Mutational analysis of a minibinder against a DUF4178 domain-containing protein

The target is a DUF4178 domain-containing protein from Nonlabens sp. Its binding site is a surface of strands and loops, rich in acidic side chains interspersed with aromatic residues and leucines. All structures and outcomes here are computed predictions, untested by experiment.

Target sequence: MFWNKKNPDLNKLGLGTGLKTQKEKWTVTEISNYDWGVDGRSVEYLLTSGDGREAYLEVERFEGENEIYFSEVVPIERNILEQAIKDAGIIFKDINFELDEHYNGSFKNETLMTSWRPVESFLFYDLNEMMITIEVIENTKFQAFYGKEITENEIKF

Starting binder, a helical protein of 90 residues: MENPEIAFLRFLLALLRGDEEGAEEKMEKLKEAFKANGGKFPNKRELFEKVVEEYKVDRKRRKEMRKAVRKLLKEVKEELKEEKKKKKKR

Here is the predicted structure of the unmutated complex.
Amino acid sequence: MFWNKKNPDLNKLGLGTGLKTQKEKWTVTEISNYDWGVDGRSVEYLLTSGDGREAYLEVERFEGENEIYFSEVVPIERNILEQAIKDAGIIFKDINFELDEHYNGSFKNETLMTSWRPVESFLFYDLNEMMITIEVIENTKFQAFYGKEITENEIKF
Amino acid sequence: MENPEIAFLRFLLALLRGDEEGAEEKMEKLKEAFKANGGKFPNKRELFEKVVEEYKVDRKRRKEMRKAVRKLLKEVKEELKEEKKKKKKR
Repeated sequence: MFWNKKNPDLNKLGLGTGLKTQKEKWTVTEISNYDWGVDGRSVEYLLTSGDGREAYLEVERFEGENEIYFSEVVPIERNILEQAIKDAGIIFKDINFELDEHYNGSFKNETLMTSWRPVESFLFYDLNEMMITIEVIENTKFQAFYGKEITENEIKF
Repeated sequence: MENPEIAFLRFLLALLRGDEEGAEEKMEKLKEAFKANGGKFPNKRELFEKVVEEYKVDRKRRKEMRKAVRKLLKEVKEELKEEKKKKKKR
């Protein structure tokens, strides 16, 4: 008799999946896919907590390993985000973040059934490895996230 | 004038980011810092050689090295901050 104790494949979570990370319980309520071309592919899950908080879990598979990011949307004005990309840097909560990675690709929200749309992603890090991500969608819509890279063992089902 | 070790680490970080234009700018600042510091190289030769050898190896290794360089930048900055506190007089 085989006990089914294996964790799910992080790249294939479904809507309604429950998980615990960052000391909180979450439910997957949206799924999006990213295609970064030669830089790989990732899946992004909108996580919703019991008290209505939202976060994002992005799982990138590259060369047989997962890179996992946990983040939350932060309300930063578009002109500040545009300047951050130009300067390759942004000051957030009095901490300096510097541009470290830049990707071009496409994304599709599978839950909302959107088309594939162009996206650029700019990853900025501080000296403590906290991260600000700026996504630019269709060269017109800017969104910012604050978070960090986490390990698979920080996620429990 | 930037501290020579900070300038060196920032140059390495630009290389590891694949930012060739930024690395050239940092190299010029590094040369200025070394000249102002009597032409002495930082005591980080082994890190320099490792970065140069692994600079174009692969994306994951470059990312790991960038994390290491950022950690060193943090440590050097904290050391300089503590040295300033010791030199201040009341």

Initially, binder helix 4 lays a row of arginines and lysines across the site, while Arg10 and Arg17 of binder helix 1 reach target Glu98.

The first variant, L9P/K26Q/M27K/E49A, changes residues in helices 1 to 3 that have no steady contact with the target. After these mutations, the binder is predicted to hold on about as tightly as the starting sequence, which remains the working design. Binder Lys44 replaces Arg10 and Arg17 as the partner of target Glu98, so gains may offset losses.

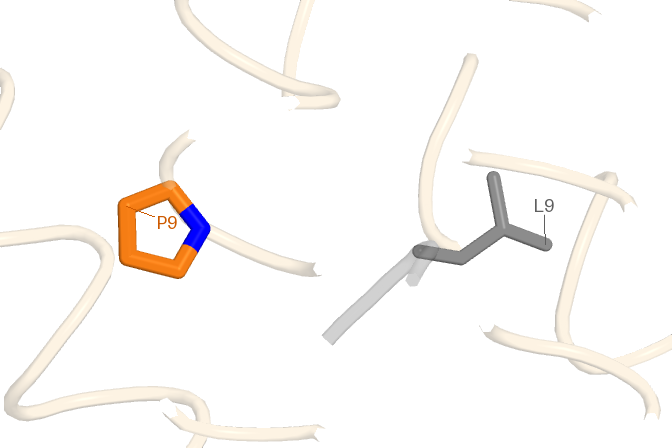
L9P, with no target residue near enough to draw; close-ups show old side chains in gray, new ones in orange and target residues in blue. Each close-up shows one of several predicted models, with close polar atoms joined by dashes; only those that persist from model to model count as bonds in the text.

R59Q/R66K/R70L/K77Q alters helix 4. Binder Arg59 forms a salt bridge with target Glu60, Arg66 with target Asp100 and Glu101, and Arg70 with target Asp100 and Glu129, while Lys77 rests against target Leu127. The binder bearing these mutations is predicted to fall far short of the working design and has no reliable pose. Removing positive charge from an acidic interface is a likely cause.

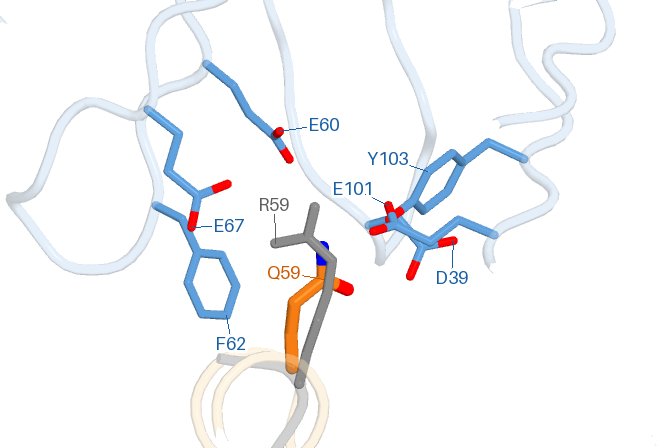
R59Q with target Asp39, Glu60, Phe62, Glu67, Glu101 and Tyr103.

R10K/R59K exchanges the arginines paired with target Glu98 and Glu60 for lysines. The pair amounts to a neutral change in predicted binding and is not kept. Binder Lys10 loses touch with the target, but Lys59 retains the salt bridge and hydrogen-bonds to the backbone of target Asp39, suggesting that either basic side chain can serve at position 59.

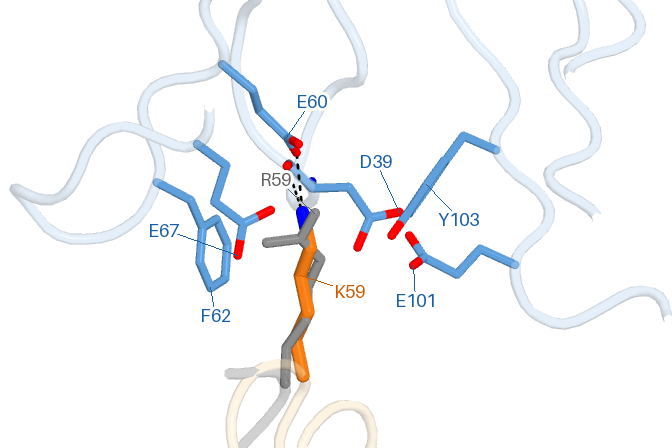
R59K with target Asp39, Glu60, Phe62 and Tyr103.

R59K/R66N combines the same lysine with replacement of the arginine that bridges target Asp100 and Glu101. This form is predicted to grip more tightly and becomes the working design. Binder Asn66 hydrogen-bonds to target Asp100, and Lys44 and Arg45 of binder helix 3 engage as helix 1 loses contacts. The preceding variant points toward R66N as the useful change, perhaps because a short amide fits well here, but it is not tested alone.

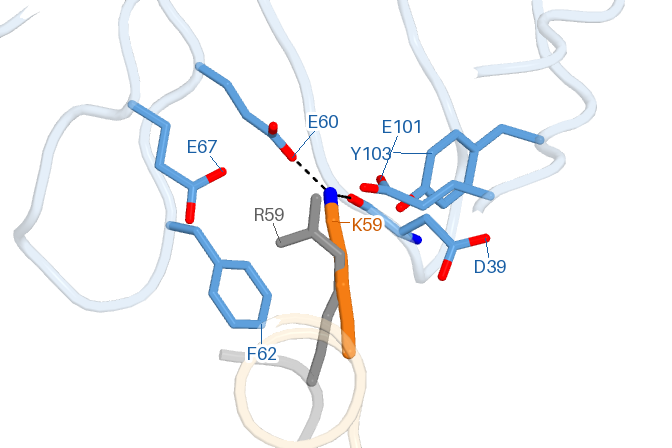
R59K beside target Asp39, Glu60, Glu101 and Tyr103.

R45F/E53S replaces binder Arg45, which lies against target Ala88 and Leu99 and hydrogen-bonds to the latter's backbone, and binder Glu53, which has no steady target contact. After these mutations, the modelled hold is far looser, and the variant is dropped. It cannot be placed with confidence, so contacts do not show which mutation is responsible.

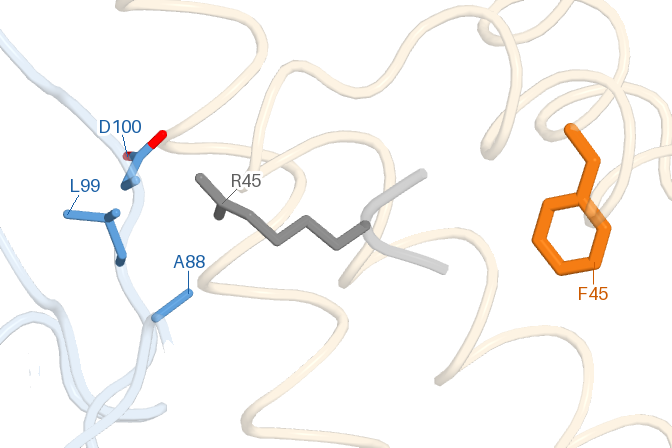
R45F, overlaid on the earlier pose, with target Ala88, Leu99 and Asp100.

F8Y/M27G/R45F/L80I replaces the same arginine along with three residues outside the interface. The binder bearing this set is predicted to outperform the working design and replaces it. Binder Phe45 lies along target Leu99 through His102, and binder Lys44 gains a salt bridge with target Asp100. The flat ring may cover this strand well, but the opposite outcomes with R45F show that the accompanying mutations matter.

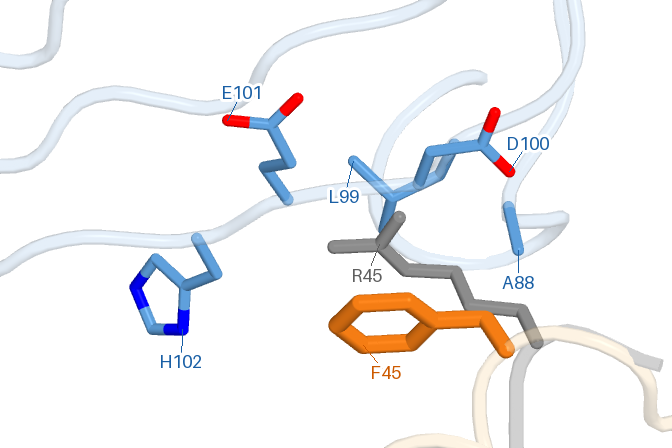
R45F in the new pose with target Ala88 and Leu99 through His102.

R10K/F34L changes two residues that lack steady target contacts in the working design. The pair is an upgrade to predicted binding and is carried forward. Neither new side chain engages the target, and the small shifts elsewhere do not explain the gain.

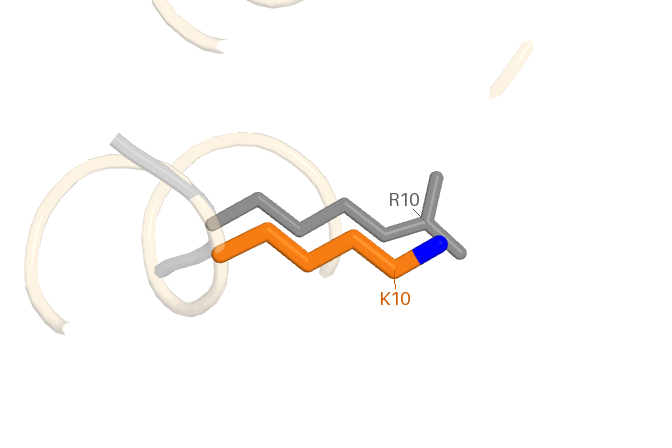
R10K, with no target residue near enough to draw.

R70F replaces the arginine that pairs with target Asp100 and Glu129 and leans on target Tyr125. The R70F form is predicted to grip far less tightly, has no dependable pose and is discarded. A phenyl ring could in principle pack against tyrosine, but it cannot pair with carboxylates, so the lost salt bridges probably account for the drop.

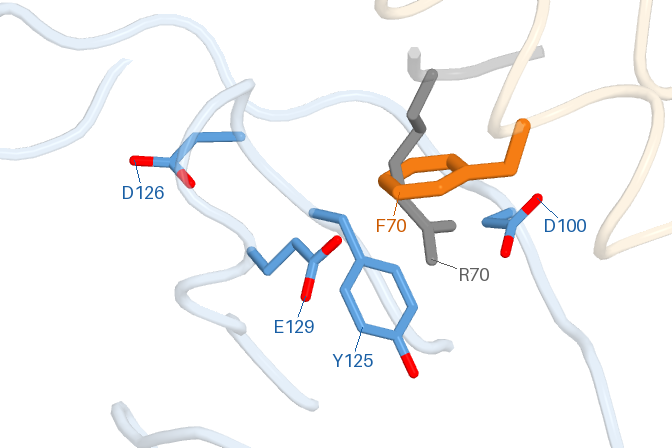
R70F with target Asp100, Tyr125, Asp126 and Glu129.

K59D/K67R alters binder Lys59, which contacts target Asp39, Glu60 and Tyr103, and binder Lys67, which pairs with target Glu149. After these mutations, the binder is expected to hold on far more loosely, and the working design stands. No reliable pose emerges. Since K67R preserves charge, the likelier cause is repulsion between the new aspartate and the target's acids.

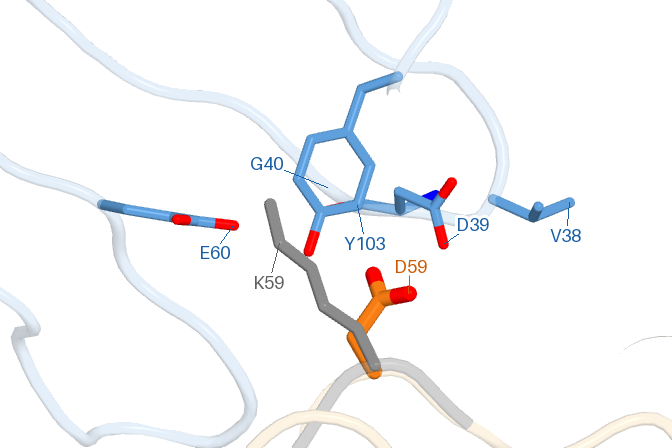
K59D, overlaid on the earlier pose, with target Asp39, Glu60 and Tyr103.

N66L/L73M/K89R/R90Q changes binder Asn66, now hydrogen-bonded to the backbone of target Asp100, and binder Leu73, which grazes target Glu98 and Leu127. The two terminal residues have no steady contacts. The binder bearing these mutations underperforms by a wide margin in the prediction and is set aside. Its placement is uncertain, but a leucine side chain cannot hydrogen-bond and plausibly suits this polar spot poorly.

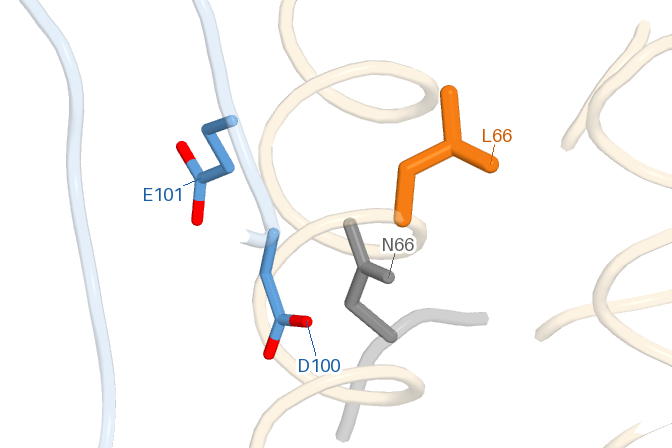
N66L, overlaid on the earlier pose, with target Asp100 and Glu101.

F48I/K63E replaces binder Phe48, which just brushes target Asp100, and binder Lys63, which hydrogen-bonds to target Tyr69 and pairs with target Glu101. This is a large downgrade to predicted binding and is not kept. The binder shifts, and neither new residue makes steady contact, consistent with the glutamate being repelled by the acidic surface.

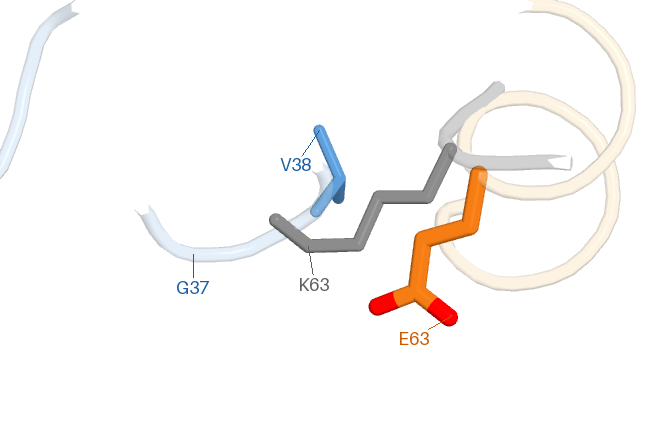
K63E in the new pose with target Gly37 and Val38.

N3S/L73M/K77Q/R90Q changes two noncontacting residues near the binder's ends, plus Leu73 and Lys77 beside target Leu127. This form is predicted to grip less tightly and is rejected. Binder Gln77 still rests on target Leu127, and binder Met73 still grazes it. Reduced positive charge may contribute, but the contacts offer no clear explanation.

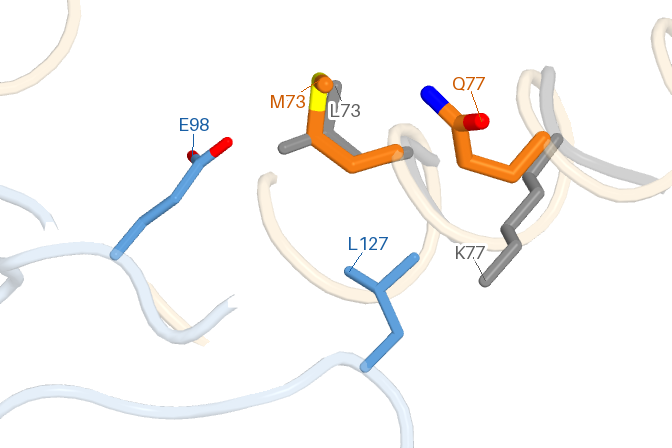
K77Q and L73M with target Glu98 and Leu127.

F41I changes a binder loop residue with no steady target contact. After F41I, the binder is predicted to hold on more tightly, and it becomes the working design. Ile41 also stays clear of the target, and no contacts are gained elsewhere. An indirect effect on the loop leading into helix 3 is possible.

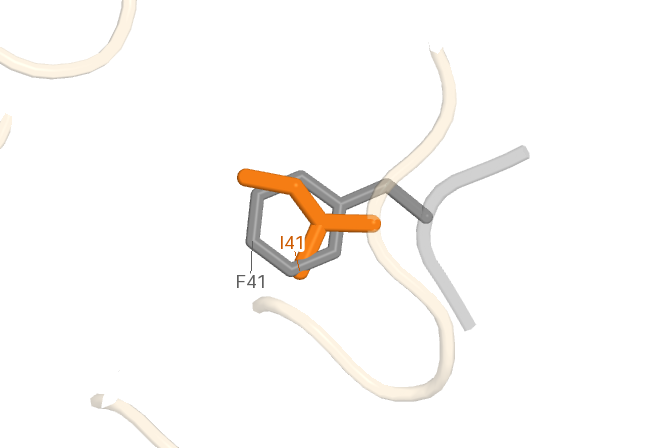
F41I, with no target residue near enough to draw.

K59R/R70V alters the lysine paired with target Glu60 and the arginine paired with target Asp100 and Glu129. The binder bearing both is computed to perform far below the working design, lacks a reliable pose and is dropped. Arginine at binder position 59 is accommodated in the starting design, so the small, uncharged valine is the likelier cause.

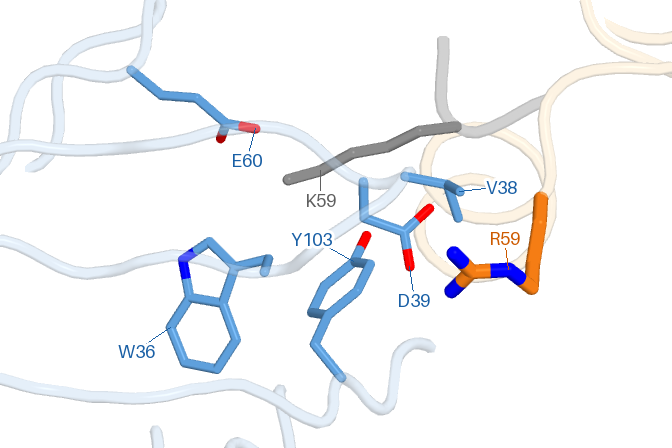
K59R, overlaid on the earlier pose, with target Trp36, Asp39, Glu60 and Tyr103.

F45Y/R62Y/R70Q/L73F changes the ring lying along target Leu99 through His102, the arginine paired with target Asp39, the arginine bridging target Asp100 and Glu129, and the leucine near target Leu127. The set is a large downgrade to predicted binding and is not kept. No dependable pose is found. The loss of both arginines is a plausible reason, as glutamine and tyrosine can hydrogen-bond but supply no positive charge.

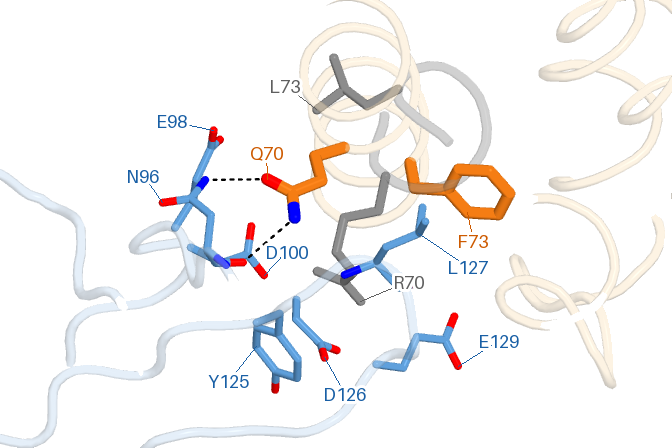
R70Q and L73F with target Glu98, Asp100, Tyr125, Leu127 and Glu129.

The best design overall is the F41I variant, which carries F8Y/R10K/M27G/F34L/F41I/R45F/R59K/R66N/L80I relative to the start. Its interface is modelled with confidence, and its predicted binding is far better than that of the starting binder.

Final sequence: MENPEIAYLKFLLALLRGDEEGAEEKGEKLKEALKANGGKIPNKFELFEKVVEEYKVDKKRRKEMNKAVRKLLKEVKEEIKEEKKKKKKR

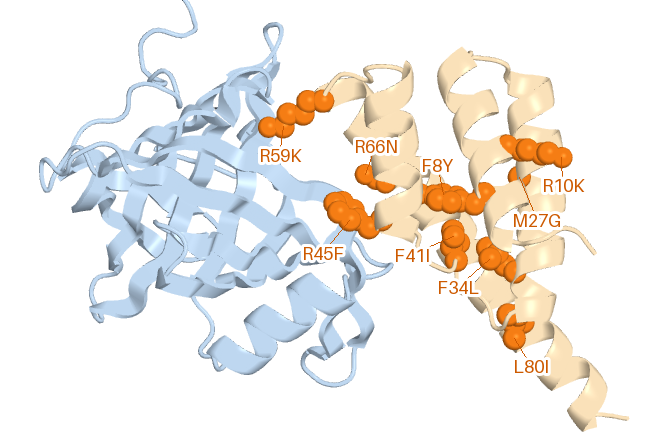
The final complex, with the target in pale blue, the binder in pale orange and side chains that differ from the start as orange spheres.

The predictions favor a binder that meets this acidic surface with a positively charged helix. The clearest requirement is binder Arg70, facing target Asp100, Glu129 and Tyr125: every variant replacing it fares far worse, including a single mutation. Binder position 59 suits lysine or arginine against target Glu60, and position 63 suits lysine against target Tyr69 and Glu101. Binder Lys44, Lys60 and Arg62 add salt bridges, while Lys74 and Lys77 rest on target Leu127.

Uncharged residues also have a place. The favored design has a short hydrogen-bonding asparagine at binder position 66 and a phenylalanine at 45, although neither is tested alone and the latter appears in both a gain and a loss. The predictions argue against acids at binder positions 59 and 63, uncharged residues at 70 and, more tentatively, leucine at 66. Mutations outside the interface can also improve predicted binding, as F41I shows.